# Fitting a nanobody to a helical patch on CusF

The target is the Cu/Ag efflux protein CusF from Alcaligenaceae: MMRTSAISAFFSFSLRCSAVMAAVAVPLAGVSQAAEPAVQAKASGEVRRVDAANGKVTIKHGAIPELELGAMTLVYRISPELIVLVKPGDNIRFTATRTDGQYWVIAID

The starting binder is a nanobody of 115 residues: QVQLVESGGGLVQAGGSLRLSCAASGFTSSIKSMAWYRQAPGKEREWVAAINPSTGDAKYADSVKGRFTISRDNAKNTVYLQMNSLKPEDTAVYYCYVYSTGFYWGQGTQVTVSA

Predicted starting complex, target first:
């Protein structure tokens, strides 16, 4: 019920995480890990590009140690209700997370 | 406390129009964005349109561009979806979705477009 087009891409990854305690009956052959608690990090950066059609925003930001990111320009996934809040050239404060190898903006202050 | 009340759904023939409303109440912080999603039987919920109520900036899914218009009345904390040139494939439950300090869903309103 709480699914969005951007979150649909999240669900359509469909297939895999890992767990260290993979006992004999790992139910996830090819999907083998327990979901970690989602690491969320607040950051700030400059919006460089907005691609609303594909749910992507490009942000130049400083290091985000909680996500193991250095200072860089990175493409983030973003839901449509958040992407309407940003334009190229904006300096924003945002909350980011990493899910299944993709980086998401999940809040904008 | 927080309430999203959708209205305006119904049955309409193809080519017709409907206007959906979503009245938001009980928010203690400003509403940052408002959106419409829809879910047809057997399909995943999909985004339809979103608006920044402060600037009026709107975005639309490709499937509805040129036919649907999202708008807002900030005095009433209400978002609208004007749906024109309706097609049977627009048949779905339409959900209001609001971002403030968190994300909130309405309960949905049925739109049925008959051939």
């Amino acid at each position: 019920m709480m699914r969005t087009s951007a979150i649909s891409a999240f669900f359509s990854f469909s297939l895999r995480c890992s767990a260290v305690m993979a006992a004999v009956a790992v139910p996830l052959a090819g999907v083998s890990q327990a979901a970690e608690p989602a690491v969320q990090a607040k950051a700030s950066g400059e919006v460089r590009r907005v691609d609303a059609a594909n749910g992507k925003v490009t942000i130049k930001h400083g290091a985000i140690p909680e996500l193991e990111l250095g200072a860089m320009t990175l493409v983030y996934r973003i839901s449509p209700e958040l992407i309407v809040l940003v334009k190229p050239g904006d300096n924003i404060r945002f909350t980011a997370t990493r899910t299944d190898g993709q980086y998401w903006v999940i809040a904008i202050d | 406390q927080v309430q999203l009340v959708e209205s305006g759904g119904g049955l309409v023939q193809a080519g017709g129009s409907l206007r959906l409303s979503c009245a938001a109440s009980g928010f203690t912080s400003s509403i940052k964005s408002m959106a419409w999603y829809r879910q047809a039987p057997g399909k995943e919920r999909e985004w339809v349109a979103a608006i920044n109520p402060s600037t009026g900036d709107a975005k639309y899914a490709d499937s509805v561009k040129g036919r649907f218009t999202i708008s807002r009345d900030n005095a009433k904390n209400t978002v609208y979806l004007q749906m024109n040139s309706l097609k049977p494939e627009d048949t779905a439950v339409y959900y209001c979705y609001v971002y403030s300090t968190g994300f909130y869903w309405g309960q949905g309103t049925q739109v049925t477009v008959s051939a």

The site centers on a short helical stretch of the target, where the acidic Glu81 sits among the nonpolar Pro80, Leu82, Val84 and Leu85. Beside it, a target strand running from Ile106 to Ile108 offers backbone groups for hydrogen bonding. The nanobody covers this patch with its three binding loops, CDR1, CDR2 and CDR3, and with framework residues Tyr37 and Trp47.

All structures and changes in binding described here are computed by a model that judges predicted interfaces, and none is measured. Residues are numbered sequentially along each chain, without an antibody numbering scheme.

## CDR1 and CDR2 against the helix

Trial 1 makes two substitutions in the starting nanobody, Ser33→Met in CDR1 and Ile51→Phe in CDR2. Ser33 rests against the target's Glu81 and hydrogen-bonds to its backbone, while Ile51 only grazes target Val84. The pair is predicted to impair binding severely, and the model cannot place the nanobody with confidence. Methionine may be too long for the serine's spot, though the bulkier Phe51 could also be responsible.

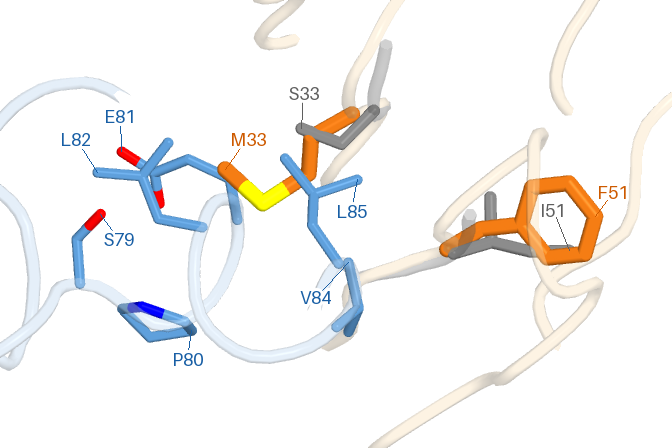
Ser33→Met and Ile51→Phe laid onto the earlier pose near target Glu81 and Val84, with old side chains gray, new ones orange and target residues blue. In every panel, a dashed line is a polar contact in that particular model; the discussion ignores those that don't recur across predictions.

Trial 2 combines Ala35→Gly and Asn52→Gly. Ala35 brushes the target's Glu81, while Asn52 lies against target Val84 and Leu85 and hydrogen-bonds to the Val84 backbone. This variant scores below the starting design and has no reliable pose. Glycine removes both side chains and frees the backbone, so lost contact and added flexibility are both plausible causes.

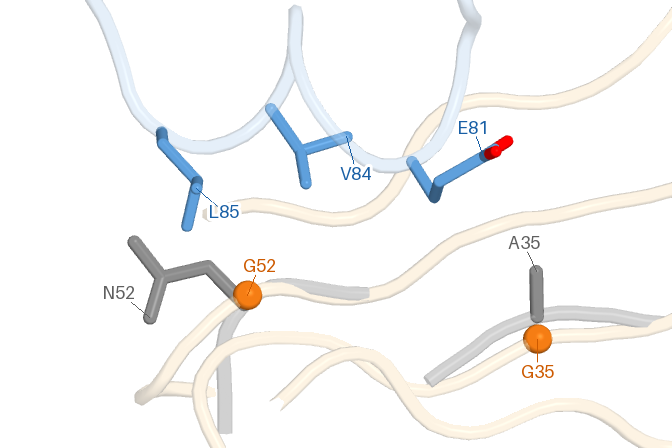
Ala35→Gly and Asn52→Gly laid onto the earlier pose, with target Glu81, Val84 and Leu85.

In trial 3, Ser33→Pro alone replaces the serine that bonds to the backbone of target Glu81. By the model, the result is far less likely to bind than the start, and no convincing complex forms. Proline cannot donate a hydrogen bond and also constrains the loop, either of which could undo the close approach to the helix.

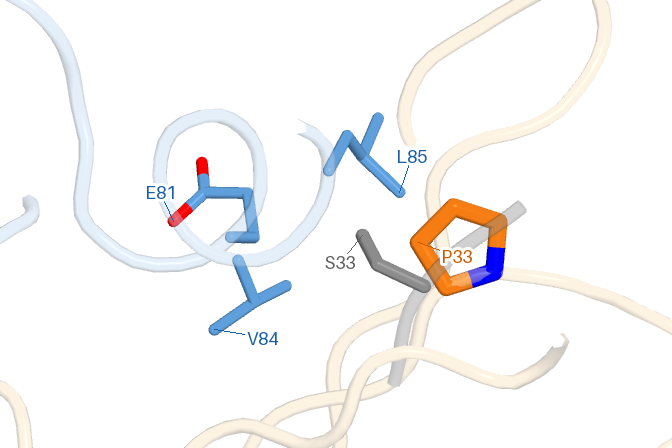
Ser33→Pro laid onto the earlier pose, beside target Glu81, Val84 and Leu85.

## CDR3 and its partners around Glu81 and Val84

Trial 4 makes Phe103→Ile in CDR3, where the phenylalanine ring leans on the target's Glu81 and Leu82. The substitution is predicted to be harmful relative to the start. The nanobody shifts, and Ile103 finds no lasting contact. A shorter, branched side chain probably cannot reach the surface that the ring covers.

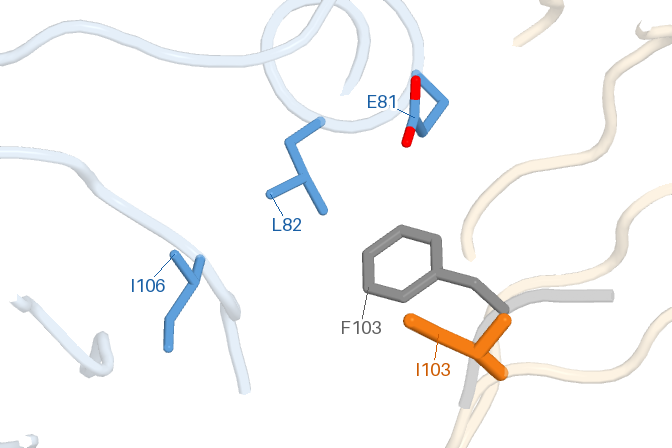
Phe103→Ile with target Glu81, Leu82 and Ile106.

Trial 5 pairs Ser33→Val with Phe103→Leu, changing two residues that both touch the target's Glu81. It scores far below the starting design, and its placement is uncertain. Valine puts a branched, nonpolar group where serine has a hydroxyl, and leucine lacks the flat ring, so either could contribute.

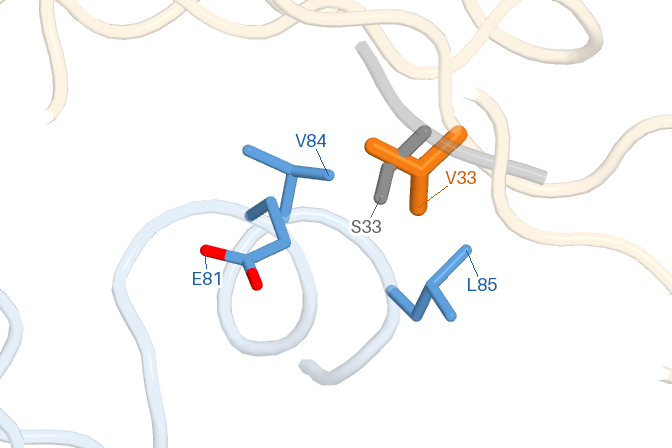
Ser33→Val with target Glu81, Val84 and Leu85.

Trial 6 brings Asn52→Ile and Phe103→Ala. The asparagine bonds to the backbone of target Val84, and the phenylalanine covers target Glu81 and Leu82. Predicted binding falls sharply from the start, with no dependable pose. Isoleucine lacks the hydrogen-bonding amide and alanine has little reach, so the nanobody may lose its hold in two places at once.

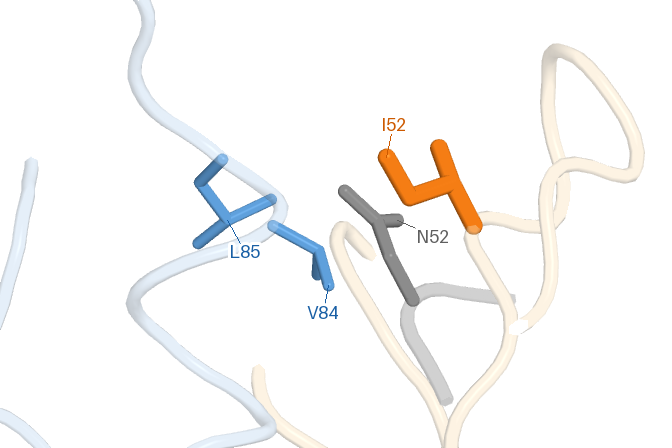
Asn52→Ile with target Val84 and Leu85.

Trial 7 joins Asp57→Thr in CDR2 with Phe103→Val. Asp57 only skims the target's Val84 and Lys87, while Phe103 sits on target Glu81 and Leu82. The model rates this variant much less likely to bind than the start and settles on no clear arrangement. Valine may fall short as isoleucine seems to, but the threonine's share is unknown.

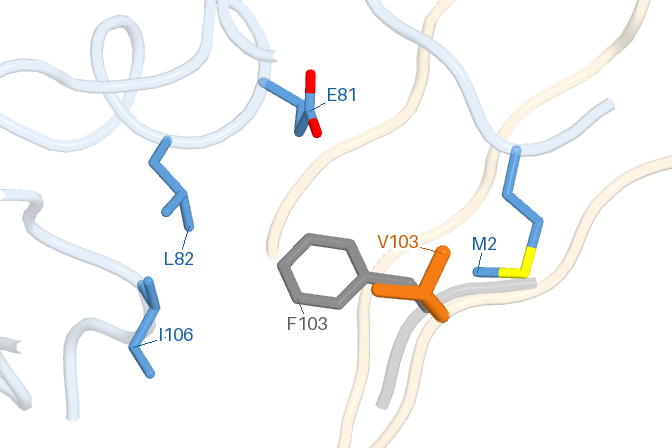
Phe103→Val laid onto the earlier pose, near target Glu81, Leu82 and Ile106.

Trial 8 makes Asp57→Tyr and Phe103→Arg, again replacing the light touch near target Val84 and the ring on target Glu81 and Leu82. The pair is predicted to improve binding, and both substitutions are carried forward in the best design so far. Tyr57 now lies against Val84, and Arg103 hydrogen-bonds to the backbone of target Ile106. A broad ring suits an exposed valine, and arginine has the length and donor groups to reach the strand. Either or both could explain the gain.

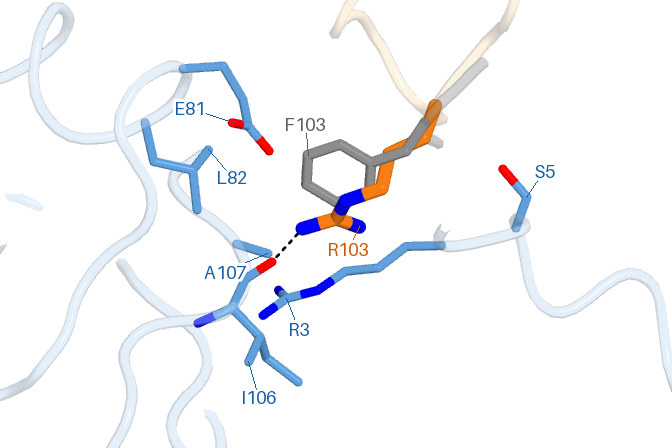
Phe103→Arg with target residues including Glu81, Leu82, Ile106 and Ala107.

## The loops around Val84 and Leu85

Trial 9 applies Lys32→Phe and Tyr57→Met to this new design. Lys32, in CDR1, contacts the target's Leu85 and hydrogen-bonds to the backbone of target Ile108, while Tyr57 covers target Val84. The variant scores far below the best design so far and cannot be placed reliably. Phenylalanine may disrupt the way Lys32 spans helix and strand, and losing the ring at 57 may add to the cost.

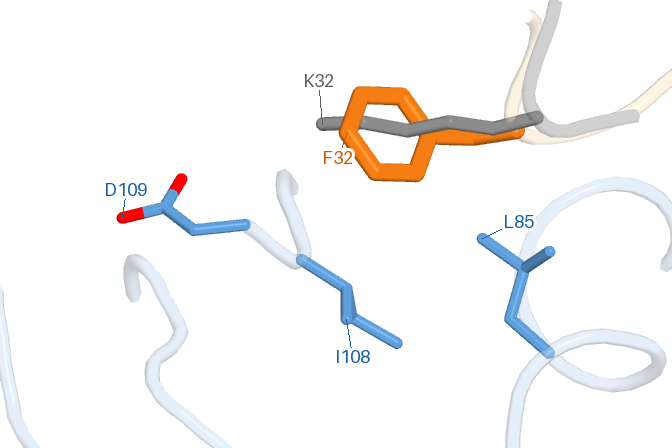
Lys32→Phe laid onto the earlier pose, with target Leu85, Ile108 and Asp109.

Trial 10 is Pro53→Val, at a CDR2 position with no consistent target contact. By the model, it is more likely to bind, so Val53 joins Tyr57 and Arg103 in the best design so far. The valine makes no steady contact either, but the pose adjusts and the nanobody's Ser33 gains a contact with target Leu85. The effect looks indirect: removing proline's constraint may let the loop settle differently.

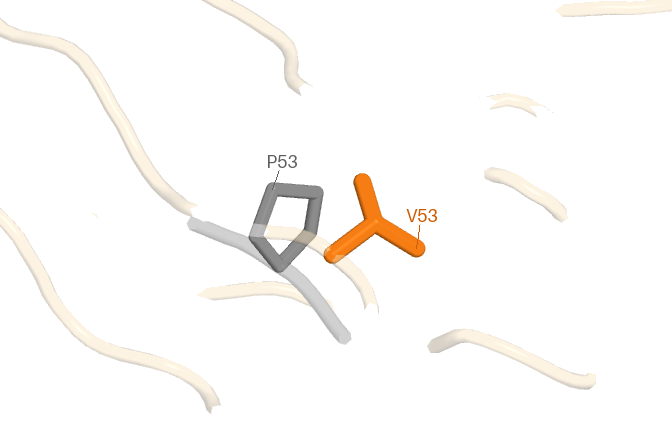
Pro53→Val, with no target residue close enough to be drawn.

Trial 11 removes two hydroxyl groups through Ser33→Ala and Tyr57→Phe. Ser33 bonds to the backbone of target Glu81 and touches target Leu85, and Tyr57 meets target Val84. The change is predicted to impair binding. In a shifted pose, Ala33 still touches Leu85 and Phe57 still meets Val84, but the hydrogen bond to Glu81 is gone. That points toward the serine hydroxyl, although this trial does not isolate it.

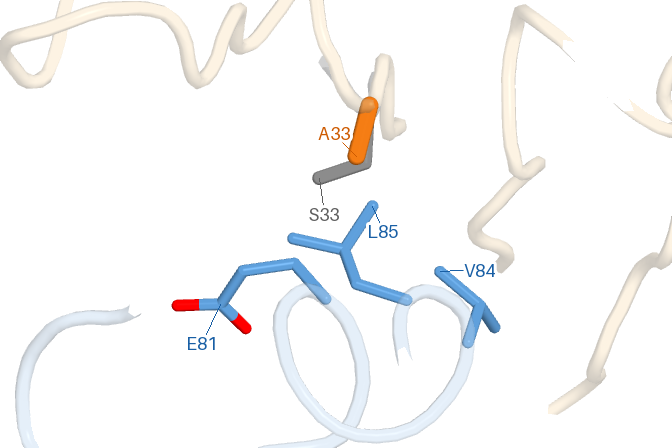
Ser33→Ala with target Glu81, Val84 and Leu85.

## Backbone contacts on the strand and the helix

Trial 12 combines Met34→Arg with Arg103→Asp. Met34 has no regular contact with the target, whereas Arg103 bonds to the backbone of target Ile106. The variant scores below the best design so far. The nanobody moves, and neither new residue keeps hold of the target. Aspartate is probably too short for the strand and poorly matched to the nearby target Glu81, while Arg34 might disturb the nanobody's own packing.

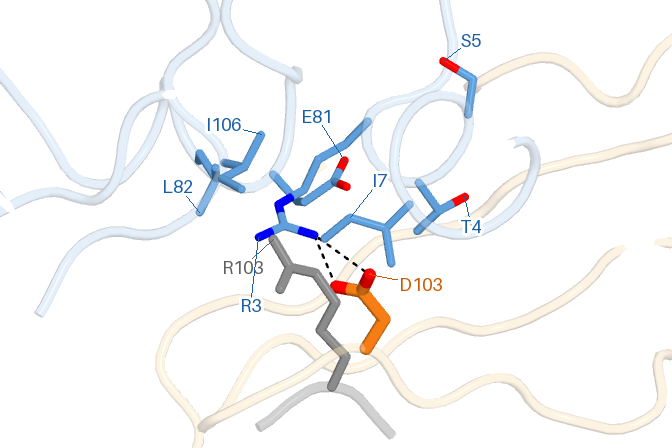
Arg103→Asp with target residues including Glu81, Leu82 and Ile106.

Trial 13 places two acids in CDR2, Ala50→Asp and Asn52→Glu. Ala50 sits against the target's Pro80, and Asn52 touches target Val84 and bonds to its backbone. The pair is predicted to be very harmful, leaving no trustworthy pose. A likely reason is that charged groups must shed water to approach this nonpolar surface and receive little in return.

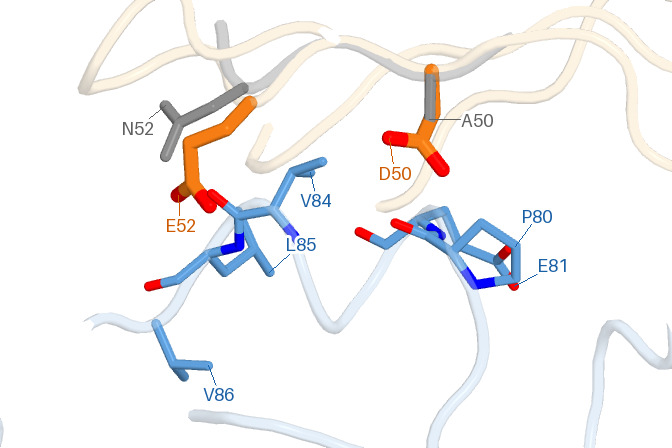
Ala50→Asp and Asn52→Glu laid onto the earlier pose, near target Pro80, Glu81, Val84 and Leu85.

Trial 14 makes Asn52→Ile and Arg103→Asp, replacing residues that bond to the target backbone at Val84 and Ile106, respectively. By the model, this nanobody is far less likely to bind than the best design so far, and its position is unresolved. Neither new side chain normally donates a hydrogen bond, so both anchors may be lost.

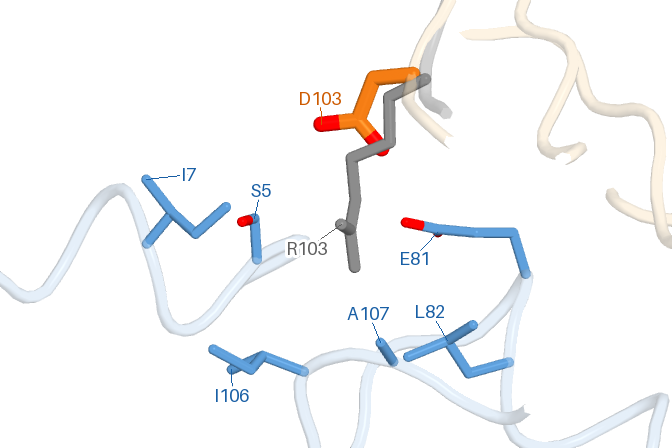
Arg103→Asp laid onto the earlier pose, near target Glu81, Leu82, Ile106 and Ala107.

## The edge of CDR2 and the face of CDR3

Trial 15 pairs Lys59→Glu in CDR2 with Tyr97→Phe in CDR3. Lys59 lies along the target's Ala52 and Val84, and Tyr97 both touches and hydrogen-bonds to target Glu81. The variant scores above the best design so far and takes its place, with both substitutions kept. The pose shifts, yet Glu59 touches the same residues, and Phe97 stays against Glu81 without the hydrogen bond. These contacts do not readily explain the gain. In this design the nanobody's Arg103 also forms a salt bridge with Glu81, which may contribute.

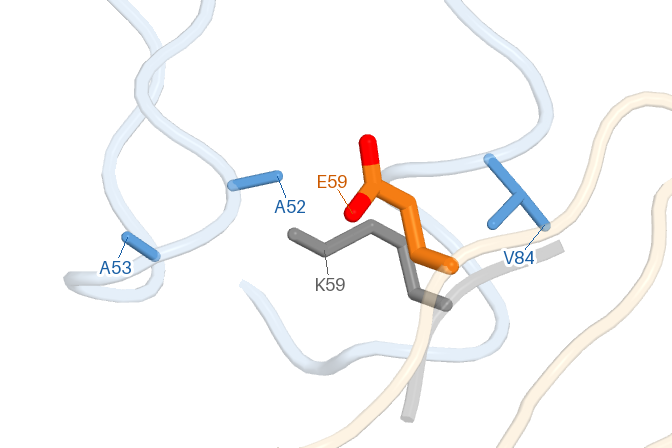
Lys59→Glu with target Ala52, Ala53 and Val84.

Trial 16 is Arg103→Trp alone, replacing the residue that pairs with target Glu81 and bonds to the backbone of target Ile106. It is predicted to impair binding. The nanobody repositions, and the tryptophan has no stable target contact. Size is evidently not enough here, and arginine's charge and flexible reach probably matter more.

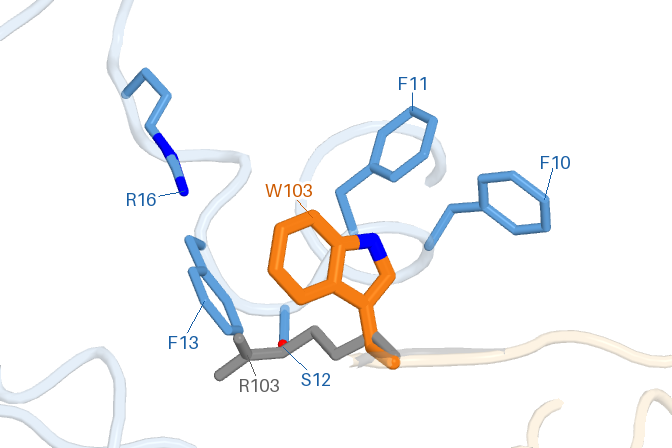
Arg103→Trp with the old binder laid onto the new pose, near target Phe10, Phe11, Phe13 and Arg16.

Trial 17 combines Glu59→Pro with Tyr99→His. Glu59 touches the target's Ala52 and Val84, while Tyr99 nestles among target Glu81, Leu82 and Leu85 and bonds to the backbone of target Ile108. The variant scores far below the best design so far. In the altered pose, Pro59 retains only Val84, and His99 merely grazes Leu82 and Leu85. The nanobody's Ser33 also loses target Leu85, and its Ala50 loses target Pro80. Histidine may be too small and polar to stand in for tyrosine, though proline could also distort CDR2.

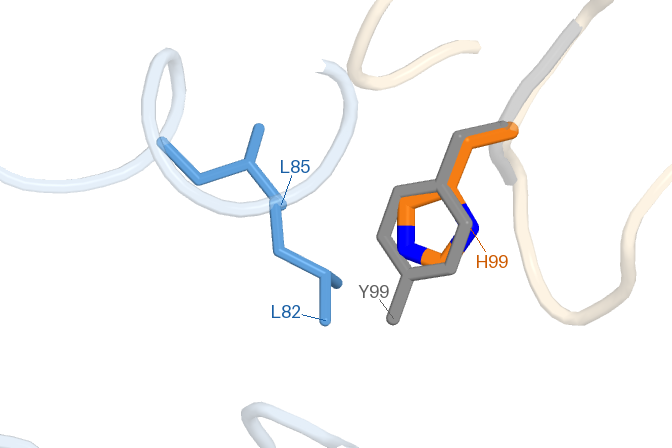
Tyr99→His with the old binder laid onto the new pose, beside target Leu82 and Leu85.

## The whole interface

The best design overall comes from trial 15 and carries Pro53→Val, Asp57→Tyr, Lys59→Glu, Tyr97→Phe and Phe103→Arg. It scores far above the start, and the model is confident in its interface.

Its sequence is: QVQLVESGGGLVQAGGSLRLSCAASGFTSSIKSMAWYRQAPGKEREWVAAINVSTGYAEYADSVKGRFTISRDNAKNTVYLQMNSLKPEDTAVYYCFVYSTGRYWGQGTQVTVSA

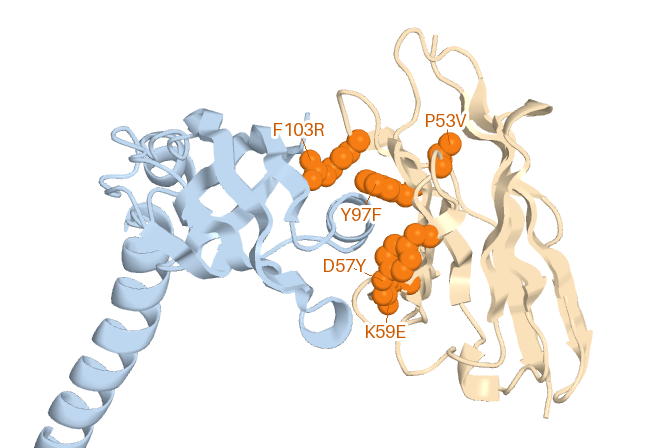
The final complex, with the target pale blue, the binder pale orange and side chains that differ from the start as orange spheres.

The predictions favor a binder that covers the target's nonpolar helix residues while hydrogen-bonding to the backbone around them. On the nanobody, that means a small, polar Ser33 at target Glu81, an amide-bearing Asn52 at target Val84, and a long Lys32 and aromatic Tyr99 linking target Leu85 to Ile108. At nanobody position 103 they favor arginine, which reaches both the charge of target Glu81 and the backbone of target Ile106.

Around these anchors, the favored design has a small Ala50 and a broad Trp47 against target Pro80, a Tyr57 ring over target Val84, and Tyr37 and Phe97 at target Glu81. Its Val53 appears to help indirectly, while Tyr57, Glu59 and Phe97 are supported only as members of pairs.

The predictions disfavor proline at nanobody position 33 and isoleucine or tryptophan at 103. Paired substitutions also argue, less directly, against other nonpolar residues at 33, short or acidic side chains at 103, acids at 50 and 52, and giving up Lys32, Asn52 or Tyr99.